Side-chain swaps in a minibinder against a universal stress protein

Target, a universal stress protein from Streptomyces clavuligerus, or possibly one domain of it: PRRPRAVAVPSRDLCGAVVLGLDANAPDDGPIMFAFEAAARRGTALRVVHGWSLPPYFAYGLPPDPELNEELGRAESAVLQEALRPWRQKYPPVEVIADALPGKAADLLVSAARETDAALLVVGRRIRRATRFGGRIGSVTHAVLHHSTVPVAVVPHP

Starting minibinder: MSWERPEEFVREMREIGYEVEVVSESENYVVLRMKKGNLELYAVAAPGAFIVRKDEEEVLKLL

Here is the predicted structure of the unmutated complex.
Amino acid sequence: PRRPRAVAVPSRDLCGAVVLGLDANAPDDGPIMFAFEAAARRGTALRVVHGWSLPPYFAYGLPPDPELNEELGRAESAVLQEALRPWRQKYPPVEVIADALPGKAADLLVSAARETDAALLVVGRRIRRATRFGGRIGSVTHAVLHHSTVPVAVVPHP
Amino acid sequence: MSWERPEEFVREMREIGYEVEVVSESENYVVLRMKKGNLELYAVAAPGAFIVRKDEEEVLKLL
């Protein structure tokens, strides 16, 4: 078996990306700005992950529909790209790798951070519900805290 | 600038069931231990966020 070629890491903290978890259908400026600033400061890429849900085919007694899944994926990707557009314009040097992926957001985020040997995983703490309260740490953020093997930045909503 | 509202973070973690206590502090930082069941986490305030790890020494090194 062939050994992988070693890649020189330029200067100090460029060994891993910053990973951002984002609900592109309800984006929070605070976590987005924190992640872009962190990637810019570190000189690393920013990987943005937007998790979305496949239709519940089994619950409706329907077979999976790959063409519909693909259409939904394209739509979710378009929403993600539009949500990121003003931020890319504000931080042009930051290389952004944005993915809209089907699945549970927490699982996707933990996996993405592991795959890139991420230096930092960024999540928000606010649920965008009509509720008025504390308890603003959402279920995705809580699951990330439970499962992450990398540092997690929990960003308050401004 | 430093994180200015640790009490809001502490309140929110307590509301989802964590026991939260201060386990280290100095003029410039506070380290929180947060426990729920078998899970133990450590948090430190940074500008704009709390940084959370499962190892107290690792949290301090993030500063």

The site combines a target strand running through V152 to V155, a helix bearing H142, L145 and H146, and nearby R125 and I137. The binder pairs its fourth strand with that strand and sets its first helix against R125 and I137. All structures and changes in binding here are a computer model's predictions, and none has been measured. Swaps are always in the binder, and each mutant is compared with the parent sequence, the best design up to that point.

Q: What does G48T do in the loop before the binder's fourth strand?

A: Predicted binding is much weaker. G48 grazes target F34, V155 and P156, whereas the mutant cannot be placed reliably. This turn may need glycine's small size or backbone freedom, and branched threonine offers neither.

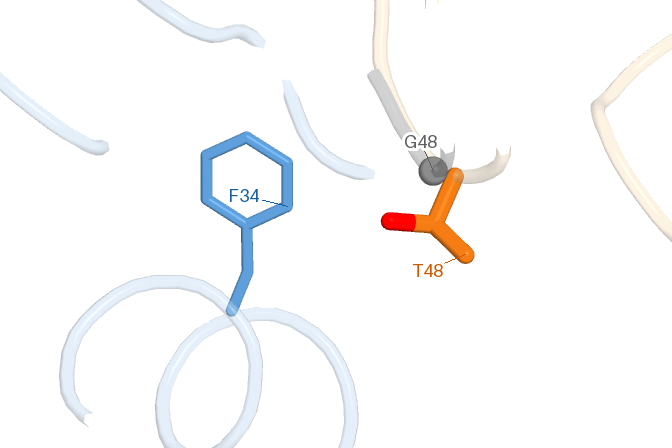
G48T beside target F34, with the old side chain gray, the new one orange and target residues blue. The close-ups each come from a single predicted structure, whose polar contacts are dashed; the text follows the consensus of the predictions, so the two can differ.

Q: How does M13L, in the first helix, fare?

A: It is predicted to destabilize the complex. M13 rests on target I137 and L145, but leucine reaches only I137, probably because it is shorter. Binder F9 and E12 gain contact with I137, while F9 leaves target V154 and binder K54 loses its hydrogen bond to target H146.

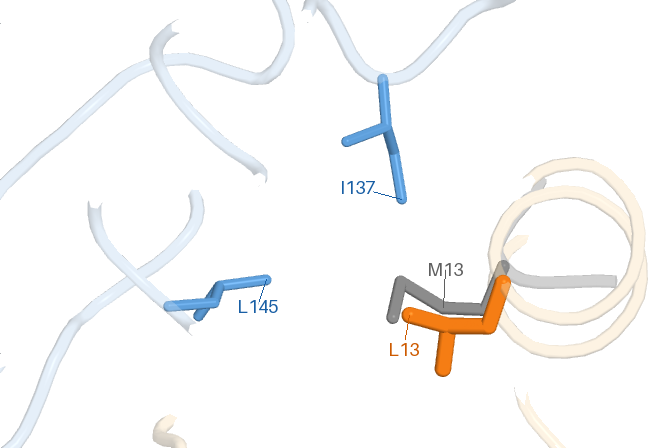
M13L with target I137 and L145.

Q: What follows from K54E, just past the fourth strand?

A: Predicted binding becomes far weaker. Lysine donates a hydrogen bond to the backbone of target H146, while glutamate only brushes target S148. Backbone carbonyls at a helix end suit a positive donor and would likely repel an acid.

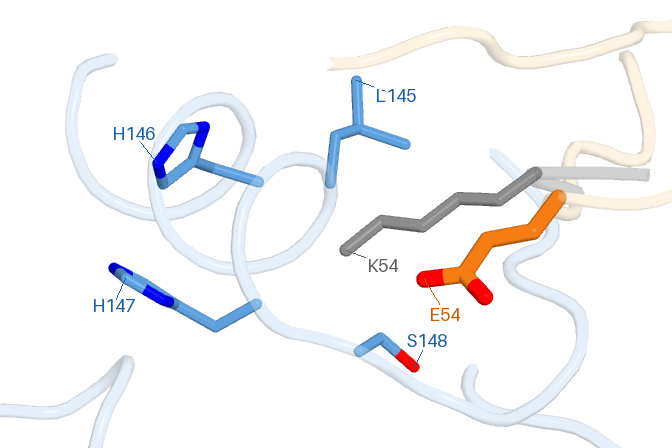
K54E with target L145, H146, H147 and S148.

Q: What about P47V, at the end of the third strand?

A: The swap is predicted to destabilize the complex greatly. Both residues merely skim target F34, though binder E8 loses its salt bridge to target R125. The local contacts do not explain the drop; proline may help shape the turn.

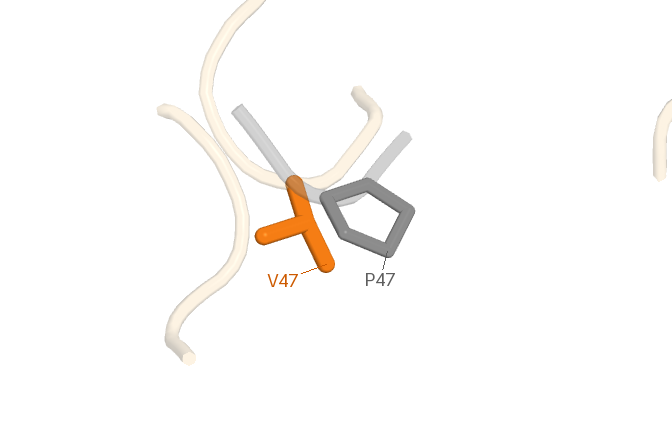
P47V, with no target residue near enough to be drawn.

Q: How does R53E, on the fourth strand, compare?

A: Predicted binding is stronger, and this mutant becomes the parent sequence. Either side chain lies against target P151, and the salt bridge from binder E8 to target R125 disappears, so contacts do not account for the gain. Arginine's bulk or positive charge may be unwelcome here.

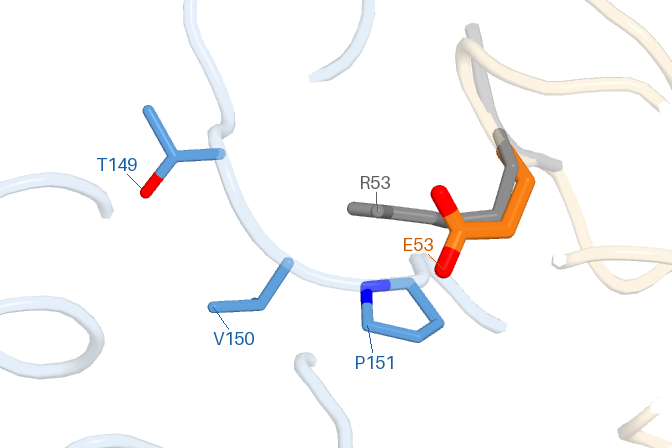
R53E with target T149, V150 and P151.

Q: What happens with E15L+I16H+K54A?

A: Together they make predicted binding much weaker, with no dependable placement of the binder. In the parent sequence, E15 grazes target G135 and R136, I16 sits on target I137 and H142, and K54 bonds to the backbone of target H146 and S148. Polar histidine may fit poorly and alanine cannot make those bonds, but the effects are not separable.

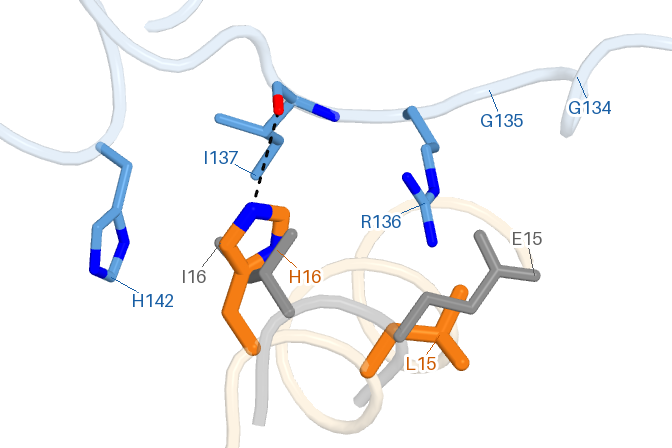
I16H and E15L with target G134, G135, R136, I137 and H142.

Q: What is the effect of Y18S, in the loop after the first helix?

A: A large destabilization is predicted. Tyrosine leans on target H142, and with serine the model settles on no trustworthy arrangement. Serine keeps a hydroxyl but presumably lacks the reach and surface of the ring.

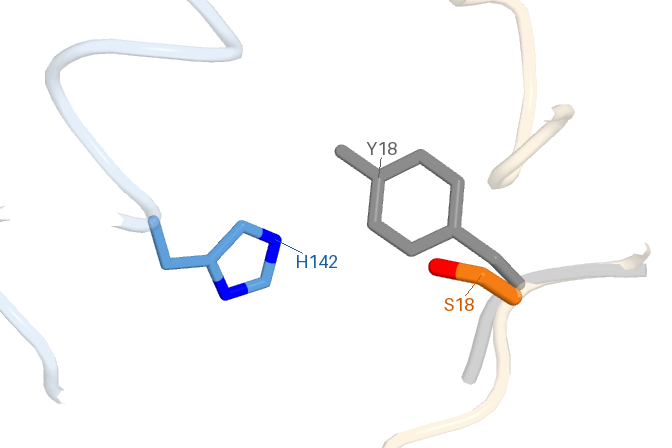
Y18S laid onto the earlier design's pose, with target H142.

Q: How does E12M change things in the first helix?

A: Predicted binding is far weaker. E12 forms a salt bridge with target R125 and lies against R125, R136 and I137; methionine keeps only the packing on R125. Binder E4 also loses its bridge to R125 and its contact with target P156, and binder F9 leaves R125. These arginines seem to want an acidic partner.

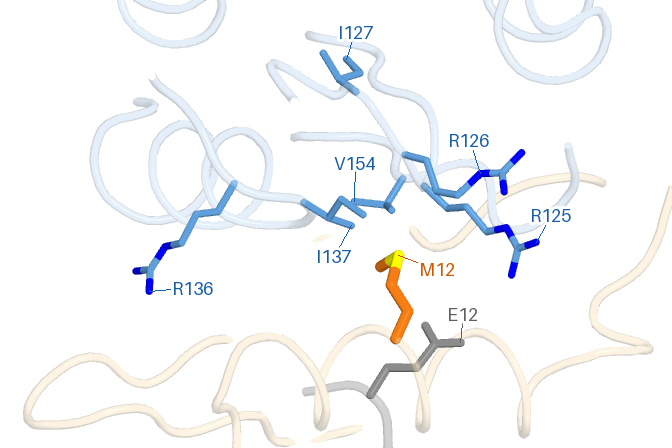
E12M with target R125, R136, I137 and V154.

Q: What does A49L+F50M+I51L do to the fourth strand?

A: It is predicted to destabilize the complex severely, leaving the binder's position uncertain. Beforehand, A49 nestles against target F34 and V155, F50 pairs its backbone with target V154, and I51 covers target A153. Leucine might crowd position 49, or the strand might lose its shape, but no one swap can be blamed.

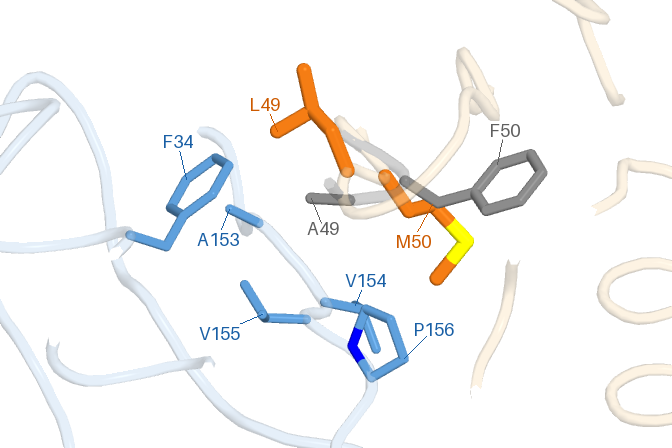
A49L and F50M laid onto the earlier design's pose, with target F34 and A153 through P156.

Q: How does E15Q, in the first helix, fare?

A: Predicted binding is essentially unchanged, and the parent sequence stays. Glutamate brushes target G135 and R136, and glutamine does the same while also grazing target F133. The charge appears to matter little at this edge.

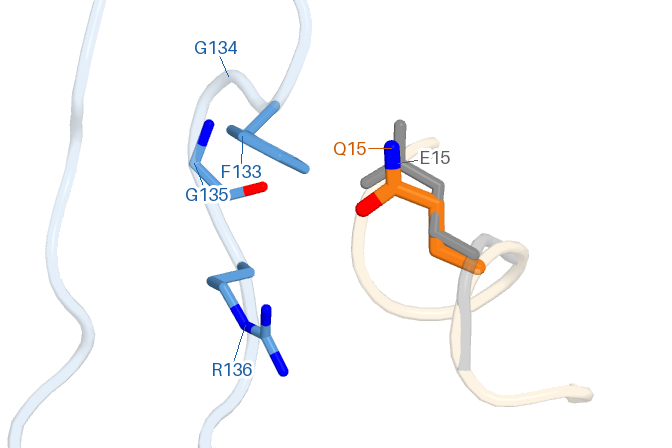
E15Q with target F133, G134, G135 and R136.

Q: What comes of F9L, earlier in that helix?

A: Much weaker binding is predicted. F9 lies against target R125 and V154, whereas the leucine mutant has no reliable docking. Leucine is hydrophobic too, but probably cannot fill the space of a flat ring.

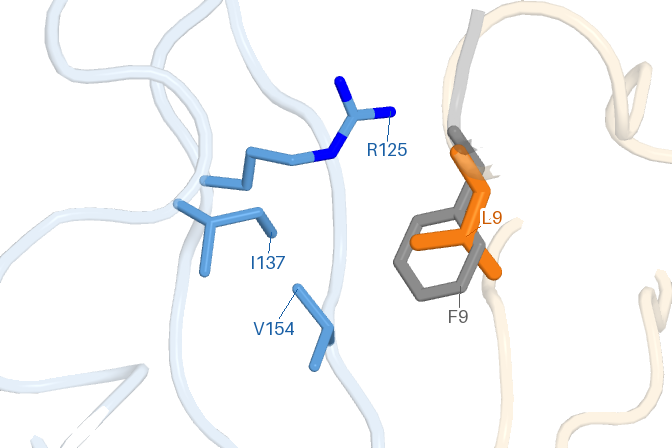
F9L with target R125, I137 and V154.

Q: What about F9Y+E12D+K54I?

A: The combination is predicted to destabilize the complex greatly. The model cannot place this mutant with confidence. It adds a hydroxyl to the ring beside target V154, shortens the acid that reaches target R125, and removes the donor to the backbone of target H146 and S148. Any of these could contribute.

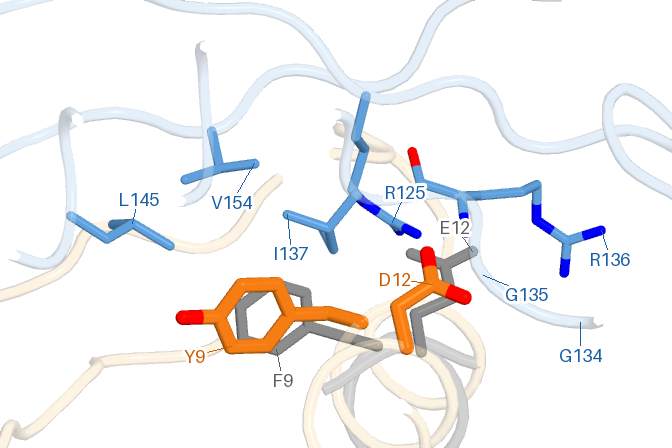
E12D and F9Y laid onto the earlier design's pose, with target R125, R136, I137 and V154.

Q: How does F9H compare with the parent sequence?

A: Predicted binding is far weaker, and the pose is uncertain. Histidine offers a ring where F9 meets target R125 and V154, but a smaller, more polar one. Taken with F9L, this suggests that both size and nonpolar character matter.

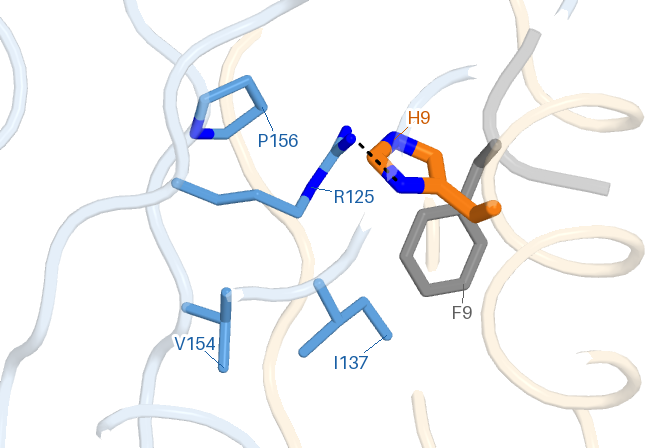
F9H with target R125, I137, V154 and P156.

Q: What does I51T do on the fourth strand?

A: It makes predicted binding much weaker. Isoleucine sits firmly on target A153, while threonine only skims target L120, P151, V152 and A153. Both have the branching that suits strands, so the lost hydrophobic bulk is the likelier cause.

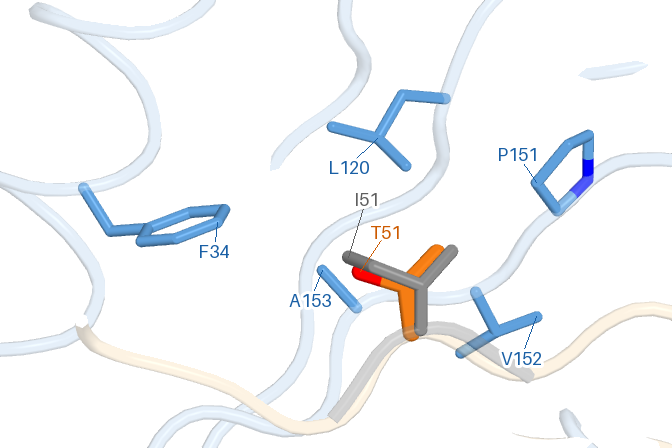
I51T with target F34, L120, P151, V152 and A153.

Q: What is the outcome of E12R?

A: The complex is predicted to be far less stable, with no convincing pose. The acid that bridged to target R125 becomes a positive charge facing both R125 and target R136. Repulsion is plausible, and like E12M, the result points to a need for the acid.

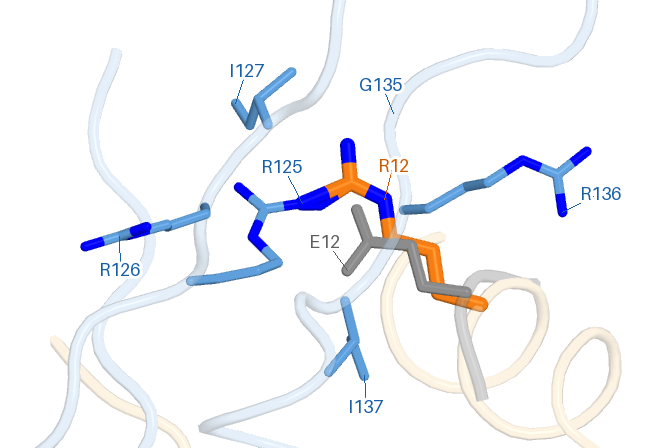
E12R with target R125, R126, R136 and I137.

Q: How does I16V+F50I+K54M fare?

A: Predicted binding is much weaker, and the binder's placement becomes unreliable. Valine offers less surface to target I137 and H142, isoleucine alters the strand residue paired with target V154, and methionine cannot supply lysine's bonds to the backbone of target H146 and S148. Their individual shares are unknown.

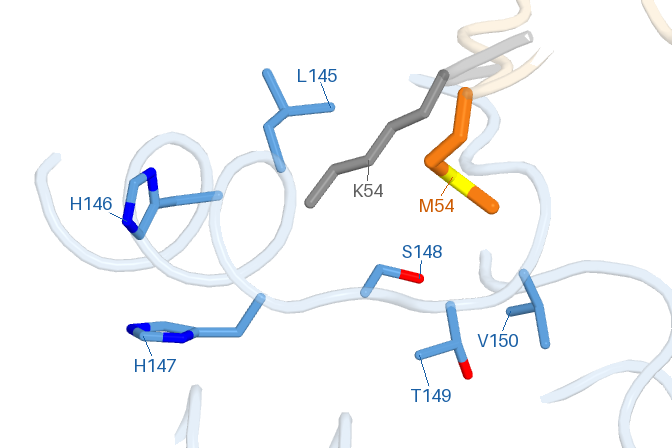
K54M with target L145 through V150.

Q: What does K54E do now that the parent sequence carries E53?

A: Again, a large destabilization is predicted. Lysine's hydrogen bonds to the backbone of target H146 and S148 give way to glancing contacts with target S148 and T149. An acid seems ill suited here whichever charge sits next door.

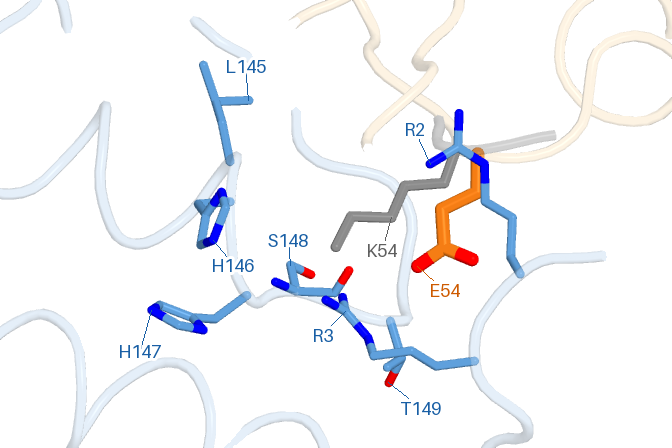
K54E with target R2, R3 and L145 through T149.

Q: What happens with L39V+L41R+K54M, in the third strand and the loop after the fourth?

A: These swaps are predicted to stabilize the complex, and all are carried forward. V39 keeps leucine's contact with target H146. L41 only grazed target L145, but R41 hydrogen-bonds to the backbone of L145 and H146. M54 trades lysine's backbone bonds for packing on target T149 and V150, and binder K36 gains a hydrogen bond to target H142. Arginine may take over as donor at the helix end, which could explain why M54 is tolerated here, though no swap is isolated.

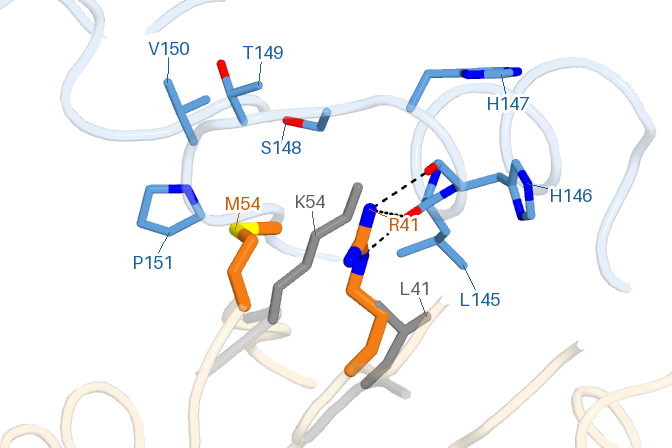
K54M and L41R with target L145 through P151.

Q: What is the effect of E53A?

A: Predicted binding is stronger, and the swap is kept. Alanine still touches target P151, and E58 and L62 of the binder's second helix now join it there. Binder F9 loses contact with target V154, and binder M54 with target V150. A small side chain may let the helix approach, which suggests that E53 helped by removing arginine more than by adding an acid.

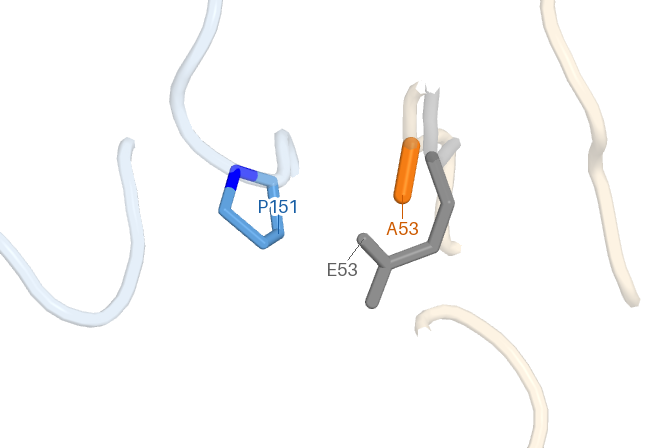
E53A with target P151.

The best design overall carries L39V+L41R+R53A+K54M. Its predicted binding is much stronger than that of the starting design, and the model is confident in its interface.

Final sequence: MSWERPEEFVREMREIGYEVEVVSESENYVVLRMKKGNVERYAVAAPGAFIVAMDEEEVLKLL

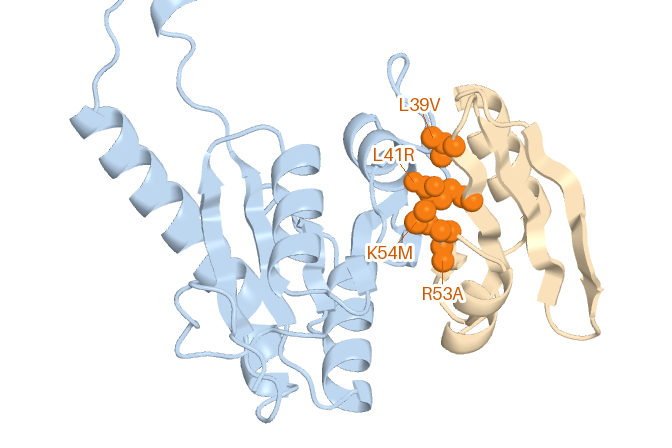
The whole final complex, with the target pale blue, the binder pale orange and side chains that differ from the start as orange spheres.

For this target, the predictions favor a binder strand that pairs through F50 and V52 with the backbone of target V154 and V152. They favor keeping P47 and G48 ahead of it, hydrophobic I51 over target A153, and a small residue at 53 beside target P151. On the first helix, they favor phenylalanine at 9, glutamate at 12 facing target R125, and methionine at 13 spanning target I137 and L145. Binder I16 and Y18 sit by the target's histidine-bearing helix, while position 15 accepts glutamine. The backbone around target H146 appears to want a positive hydrogen-bond donor, supplied by binder K54 or, in the best design, by R41 with M54 packing nearby.

The predictions argue against an acid at binder position 54, losing the acid at 12, smaller or more polar residues at 9, 18 and 51, leucine at 13, and branched residues in place of P47 and G48.